The target was a CdiI C-terminal domain-containing protein from a Dependentiae bacterium, possibly a single domain of it. The binder, a nanobody, addressed a site of strands and neighbouring loops rich in aromatic residues and prolines.

Target sequence: MNKIYIEVIREEIVVFEGVPCARGKITIGDFDERFGIALEYWTLEDYKRQWRDGLERINTHDKSCFVTYVQDPEKSPFLNWWNLYKVGNKIIIRNQILFAHLYSNKIGDKRFTPNNCYDFLDERIMPEPDEPMPAEWIIDLE

Starting nanobody: QVQLVESGGGLVQAGGSLRLSCAASGSTFSLIQIGWYRQAPGKQRELVAAINFAGDTYYADSVKGRFTLSRDNAKNTVYLQMNSLKPEDTAVYYCNVLGNNYYWGQGTQVTVSS

A model of the two together, with the target as the first chain:
Amino acid sequence: MNKIYIEVIREEIVVFEGVPCARGKITIGDFDERFGIALEYWTLEDYKRQWRDGLERINTHDKSCFVTYVQDPEKSPFLNWWNLYKVGNKIIIRNQILFAHLYSNKIGDKRFTPNNCYDFLDERIMPEPDEPMPAEWIIDLE
Amino acid sequence: QVQLVESGGGLVQAGGSLRLSCAASGSTFSLIQIGWYRQAPGKQRELVAAINFAGDTYYADSVKGRFTLSRDNAKNTVYLQMNSLKPEDTAVYYCNVLGNNYYWGQGTQVTVSS
Repeated sequence: MNKIYIEVIREEIVVFEGVPCARGKITIGDFDERFGIALEYWTLEDYKRQWRDGLERINTHDKSCFVTYVQDPEKSPFLNWWNLYKVGNKIIIRNQILFAHLYSNKIGDKRFTPNNCYDFLDERIMPEPDEPMPAEWIIDLE
Repeated sequence: QVQLVESGGGLVQAGGSLRLSCAASGSTFSLIQIGWYRQAPGKQRELVAAINFAGDTYYADSVKGRFTLSRDNAKNTVYLQMNSLKPEDTAVYYCNVLGNNYYWGQGTQVTVSS
């Protein structure tokens, strides 16, 4: 049974806080969440392609992602993505924010793209003992 | 859905300080990746300070060095310490989970008099 998938659920453009968005949904087992797909920087096809490639990537790599919100780093302070970590026979998933000033220096004059987004993945950081644990979703590969 | 409640706003003289609080009801998940936004009359809401899970922070250029985010895990609360306040900091301040553009609280009014 495929327990992880992400899809466009409505292509009609709606403007949220000045940003044209389509609507998506991520599903992880019994969990789902809807999100706005920002269309000023990436096209809808860019997102769909990244999601396909991101899901396939975890078969051959120990880290992958689904980018759910991204804008020009000079116009938006962050992107939102769901990061996947393969640990043994499990995939661990987190919903994370990456601030633009942290990736814009590495990207230089290049665009942040569906092809290069994986270069910005970090390790699965464990919080200090007195810091809250982020929500994690765990999927068994069996 | 997460419900976030802002508090701590008020009237303060220029040069003064305020501490805003953002408390979650119903879930601690939302307090990991929190942004403080502000909206002045006739302007769009803007992100002024934020913290992600890894502890990375963002501050808008207009508030760098004056505003500081912190969180108190025991109280499930995120704070915005605002020092050296200026009249242009006058706005309604909101906290929200980063990436959430659907649900907003009532906010807390900050008014800085000259």

All structures and binding effects were computed rather than measured. Numbering ran sequentially along each chain, without an antibody scheme.

The starting design was the initial lead. The first mutant, A50R, changed a CDR2 alanine that rested against the target's F99. Under A50R, predicted binding was worse. The arginine formed a salt bridge with the target's E33, but in a different pose and without the F99 contact. The long, charged side chain probably could not fit where the alanine had sat.

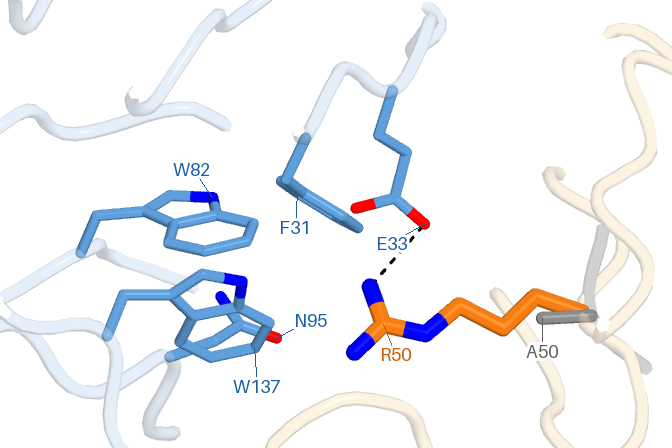
A50R near the target's E33, W82 and N95, with the old binder laid onto the new pose, the old side chain gray, the new one orange and target residues blue. Dashes in these pictures mark polar contacts in a single prediction; the text counts only contacts that most of the models share.

L98V shortened a CDR3 leucine that lay against the target's F78, I97 and F99. With L98V, the modelled complex seemed more loosely bound. Valine kept F78 and I97 but no longer reached F99, suggesting that this hydrophobic patch needed leucine's reach as well as its nonpolar character.

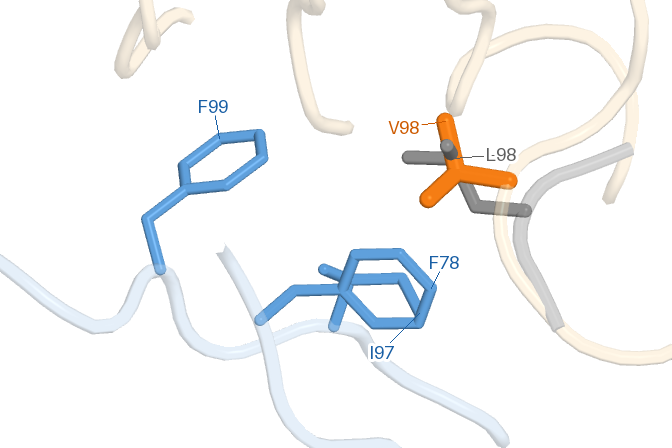
L98V beside the target's F78, I97 and F99.

Y58N replaced a CDR2 tyrosine that leaned on the target's P77 and F99. Once Y58N was made, binding was predicted to be poorer. Asparagine touched F99 but lost P77. Aromatic rings stack well against proline, and a small amide was probably an inadequate substitute.

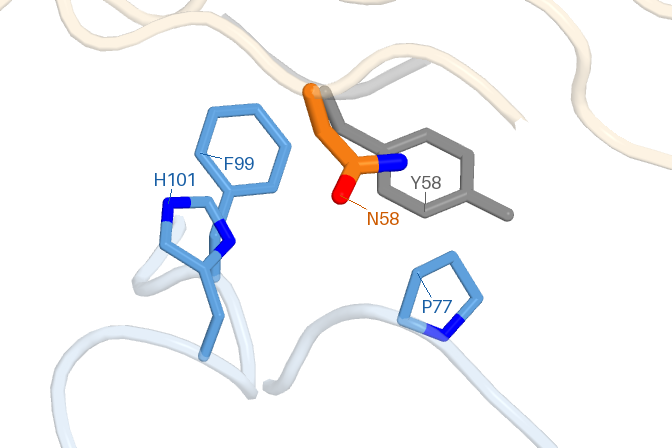
Y58N with the target's P77, F99 and H101.

A50P+Y102W altered the alanine beside the target's F99 and a CDR3 tyrosine touching the target's F16. This pair greatly weakened predicted binding. No reliable pose emerged, so contacts could not explain the result. Proline may have distorted its strand, or tryptophan may have been too bulky.

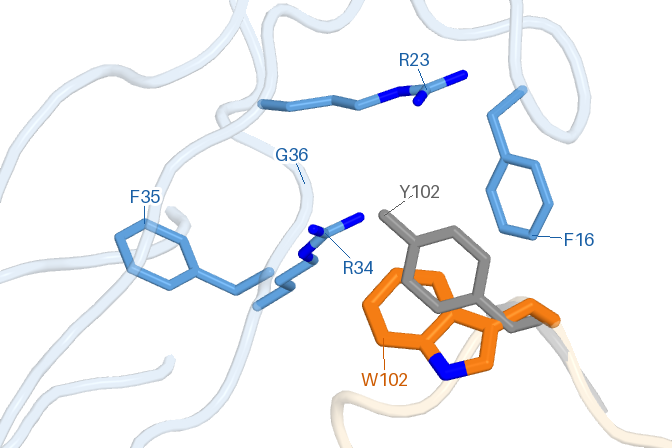
Y102W with the target's F16, R23, R34, F35 and G36.

Y58F+L98Y changed the tyrosine on the target's P77 and F99 and the leucine on its F78, I97 and F99. The mutant was predicted to be a far worse binder than the current lead. It could not be placed with confidence. Crowding by the larger residue at 98 was plausible, but the loss of the hydroxyl at 58 was not tested separately.

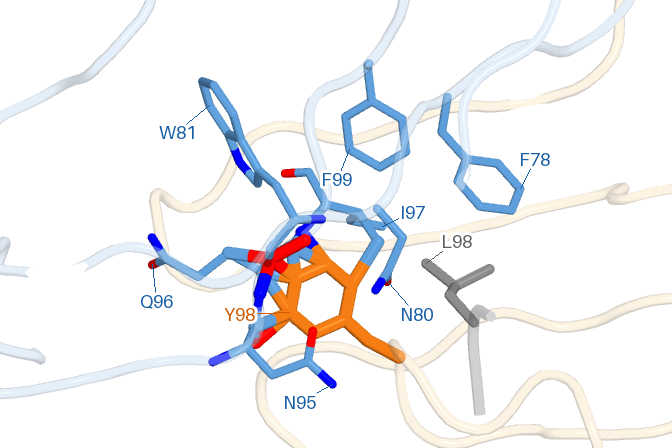
L98Y among the target's F78, N80, I97 and F99.

F53Y added a hydroxyl to a CDR2 phenylalanine that contacted the target's R94, I125, P127 and P134. Under F53Y, predicted binding was better, and this mutant became the current lead. The tyrosine now lay against the target's Q96. Elsewhere, the binder's Y102 gained a hydrogen bond and packing with the target's R23, while the binder's R45 and W104 lost their polar bonds to the target's E17. A more polar ring may have suited the glutamine, though the distant changes left the cause uncertain.

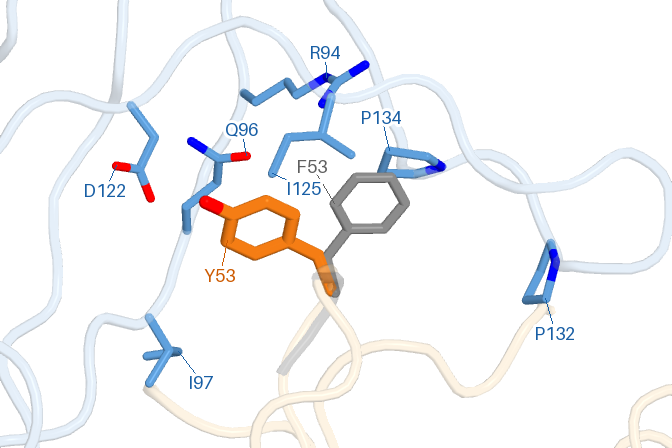
F53Y near the target's R94, Q96, I125 and P134.

I32R+Q33N changed adjacent CDR1 residues. The isoleucine had touched the target's P132 and P134, while the glutamine had contacted Q96 and I97 and hydrogen-bonded to the backbone of N95 and I97. With I32R+Q33N, the modelled complex seemed more tightly bound, and both substitutions were carried forward.

In a shifted pose, R32 formed a salt bridge with the target's E33, hydrogen-bonded to N95 and lay along A135 and W137. The binder's N33 bonded to the backbone and side chain of the target's N95 and still touched I97. The binder's S30 met the target's A135, and L31 gained contact with P132 and a backbone hydrogen bond with M133. Charge pairing and a closer loop fit probably helped, but neither substitution could be credited alone.

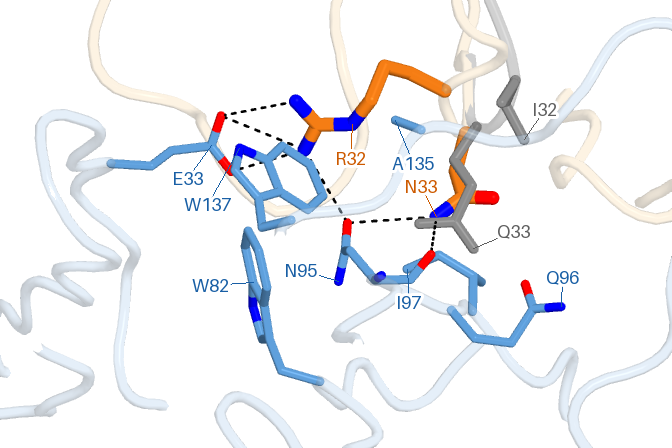
I32R+Q33N with the target's E33, N95, I97, A135 and W137, the old binder laid onto the new pose.

N33K+T57L+Y102F changed the asparagine bonded to the target's N95, a CDR2 threonine whose backbone bonded to the target's H101, and the tyrosine now lying on the target's R23, R34, F35 and G36. With these in place, binding was predicted to be much poorer. K33 still bonded to N95 but no longer to its backbone, L57 kept the H101 bond, and F102 touched F16, R23 and F35. The pose shifted, and despite some new packing, the binder's S30 and L31 lost their hold on the target's P132–A135 loop. That loss may have mattered, though no single substitution could be blamed.

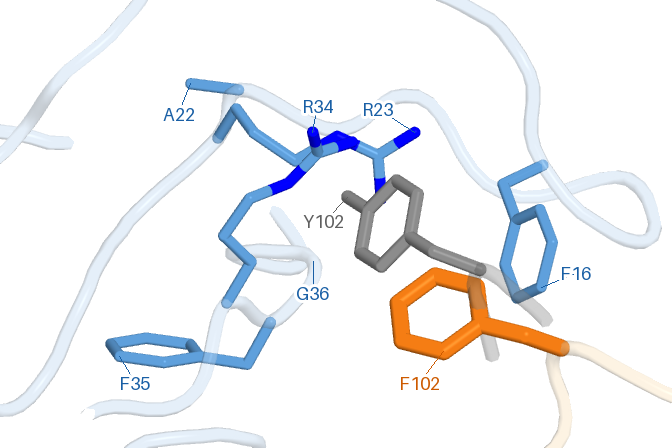
Y102F with the target's F16, R23, R34 and F35.

R32I+N33L+T57W replaced the arginine paired with the target's E33, the asparagine bonded to its N95 and the threonine beside its H101. This combination sharply weakened predicted binding. No dependable pose was found. Isoleucine and leucine could not have supplied the polar side-chain bonds of CDR1, a plausible cost, although the bulky tryptophan may also have contributed.

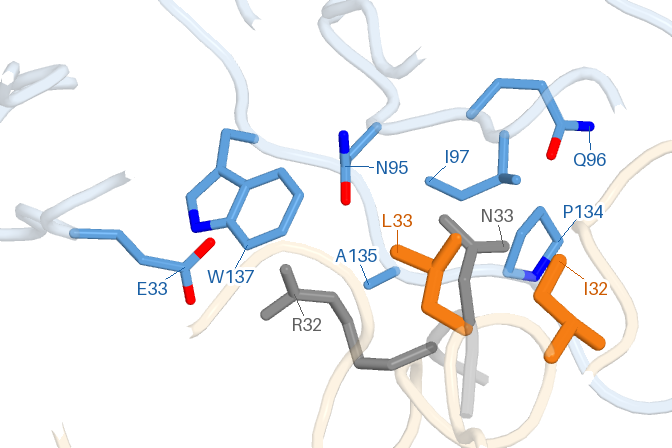
R32I+N33L near the target's E33, N95, I97 and W137, with the mutant laid onto the earlier design's pose.

Y53K+G99L changed the tyrosine, by then against the target's R94, N95, Q96 and P134, and a CDR3 glycine that only grazed the target's R34–G36 and N80. The mutant was predicted to be a worse binder than the current lead. K53 bonded to the backbone of N95 but gave up the ring's packing, while L99 reached the target's Y69, F78 and N80. The pose moved, and the binder's L31 lost its backbone bonds to the target's M133 and A135. The new contacts apparently did not repay those losses.

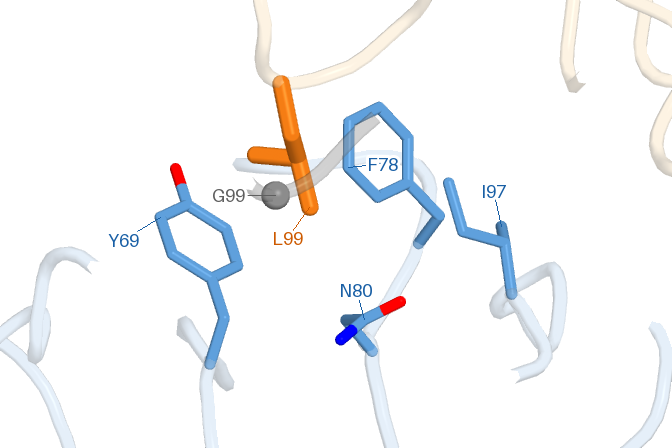
G99L with the target's Y69, F78, N80 and I97.

L31S+Y53F replaced the leucine that touched the target's P132 and P134 and made backbone bonds with M133 and A135, and it removed the hydroxyl from the tyrosine beside the target's R94–Q96. Under L31S+Y53F, predicted binding was far worse. S31 touched P134 and A135 without the backbone bonds, and F53 left the strand for P132–P134. The binder's N52 also lost a hydrogen bond to the target's Q96. The reversal at 53 agreed with the earlier preference for tyrosine, but the serine may have added to the damage.

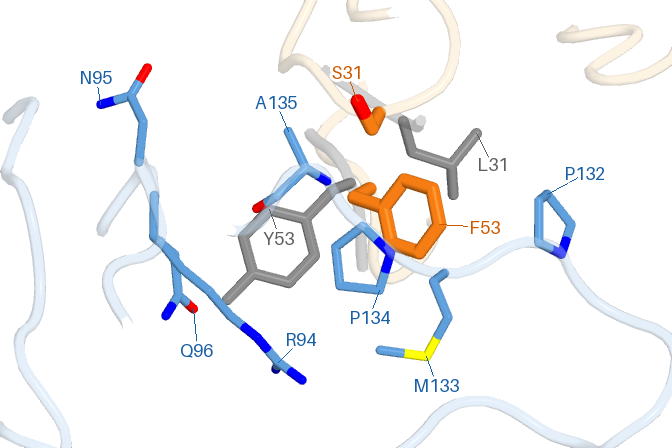
L31S+Y53F with the target's R94, Q96 and P132–A135.

S30G+N101F+Y102D changed a CDR1 serine touching the target's A135, a CDR3 asparagine touching its F16, and the tyrosine on its R23 and R34–G36. With S30G+N101F+Y102D, the modelled complex seemed more tightly bound, making this the current lead.

G30 only skimmed the target, but F101 settled against the target's F16, C21, G36 and Y69, and D102 formed salt bridges with its R23 and R34. The binder's G99 gained a backbone hydrogen bond with the target's G36, and framework residues Y37 and W104 met F16. A ring on the hydrophobic patch and an acid beside the arginines offered a likely explanation, although their shares could not be separated.

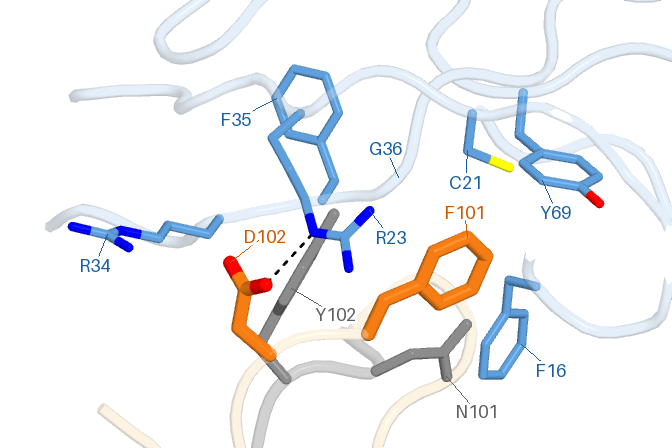
N101F+Y102D with the target's F16, C21, R23, R34, G36 and Y69.

N100L replaced a CDR3 asparagine that just brushed the target's R34. Once N100L was made, binding was predicted to be comparable, and the current lead stayed. Leucine contacted the target's E33 and F35, and the binder's D102 added packing with the target's R23. These extra contacts brought no evident gain, and the structure did not show why.

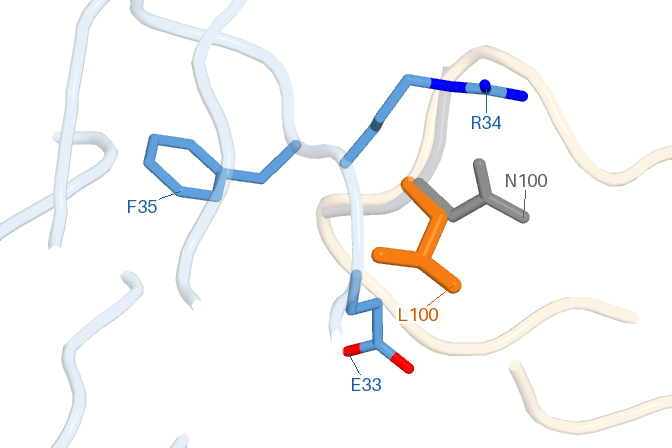
N100L beside the target's E33, R34 and F35.

A50H+Y53L changed the alanine against the target's F99 and the tyrosine against its R94–Q96 and P134. This pair greatly weakened predicted binding. H50 touched the target's F78 and F99, while L53 kept only Q96 and P134. The binder's L47 lost the target's P77, D56 lost L102, and N52 lost its bond to the backbone of I97, though it gained packing there. Histidine may have wedged the surfaces apart, and leucine covered less than the ring had.

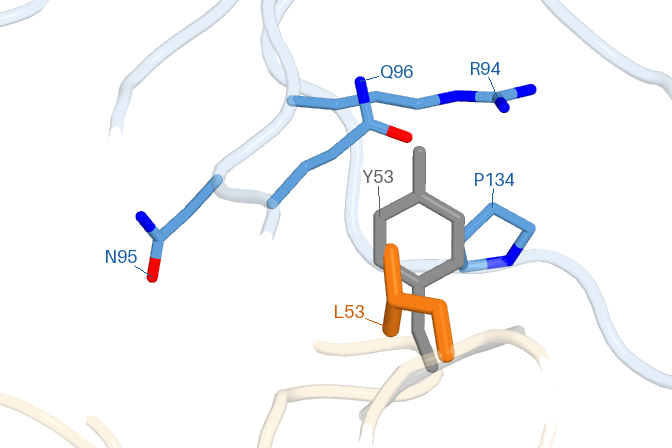
Y53L with the target's R94, N95, Q96 and P134.

I51T+Y103L changed a CDR2 isoleucine and a CDR3 tyrosine in marginal contact with the target's F99 and R34, respectively. The mutant was predicted to be about as good a binder as the current lead, which was retained. T51 remained at the edge of F99, and L103 made no lasting contact, so neither side chain seemed to contribute much.

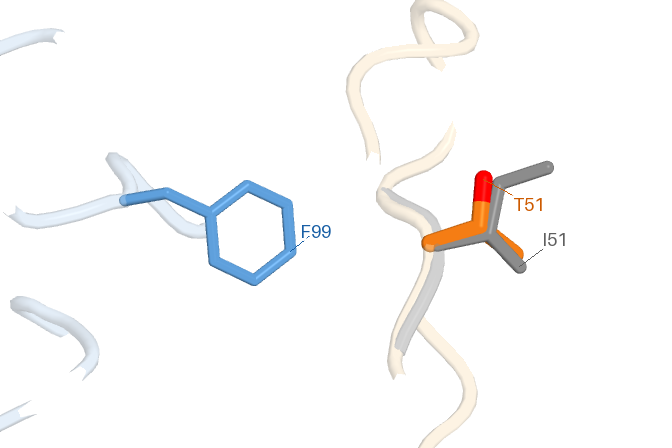
I51T near the target's F99.

I51E+V97L changed the same isoleucine near the target's F99 and a CDR3 valine that grazed the target's E33. Under I51E+V97L, predicted binding was essentially unaffected, and neither substitution was kept. Both new residues stayed as peripheral as the old ones. The tolerance of a charge at 51 suggested that this side chain pointed away from the interface.

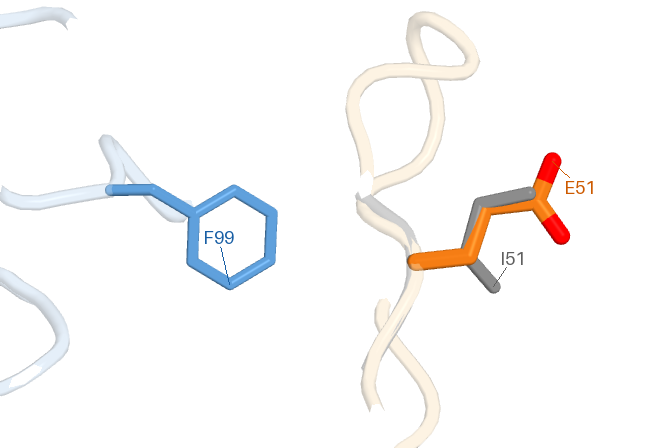
I51E near the target's F99.

The best design overall carried S30G+I32R+Q33N+F53Y+N101F+Y102D. It had a confidently modelled interface and was predicted to bind far better than the starting nanobody.

Final nanobody: QVQLVESGGGLVQAGGSLRLSCAASGSTFGLRNIGWYRQAPGKQRELVAAINYAGDTYYADSVKGRFTLSRDNAKNTVYLQMNSLKPEDTAVYYCNVLGNFDYWGQGTQVTVSS

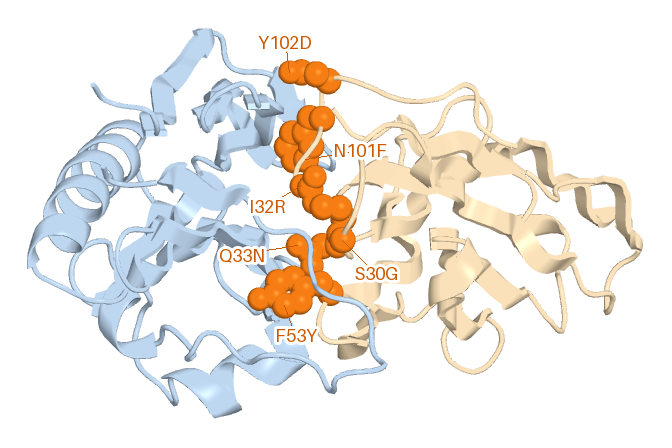
The final complex, with the target pale blue, the binder pale orange and side chains that differ from the start as orange spheres.

The predictions favored a binder that covered the target's P77, F78, I97 and F99 with closely fitted side chains: a small alanine at 50, an aromatic tyrosine at 58 and leucine at 98, supported by L47. They preferred tyrosine to phenylalanine at 53, beside the target's R94–Q96. In CDR1 they favored arginine at 32 for the target's E33 and asparagine at 33 for its N95, with L31 keeping backbone bonds to M133 and A135. In CDR3 they favored phenylalanine at 101 for the target's F16 and Y69 and aspartate at 102 for its R23 and R34. Support for these CDR1 and CDR3 choices came only from combined substitutions.

Binder positions 51, 97, 100 and 103 tolerated the changes tried without predicted gain. The predictions argued against enlarging position 50, shrinking 58 or 98, and combinations that removed the ring at 53, stripped CDR1 of its polar side chains or pulled it off the target's P132–A135 loop.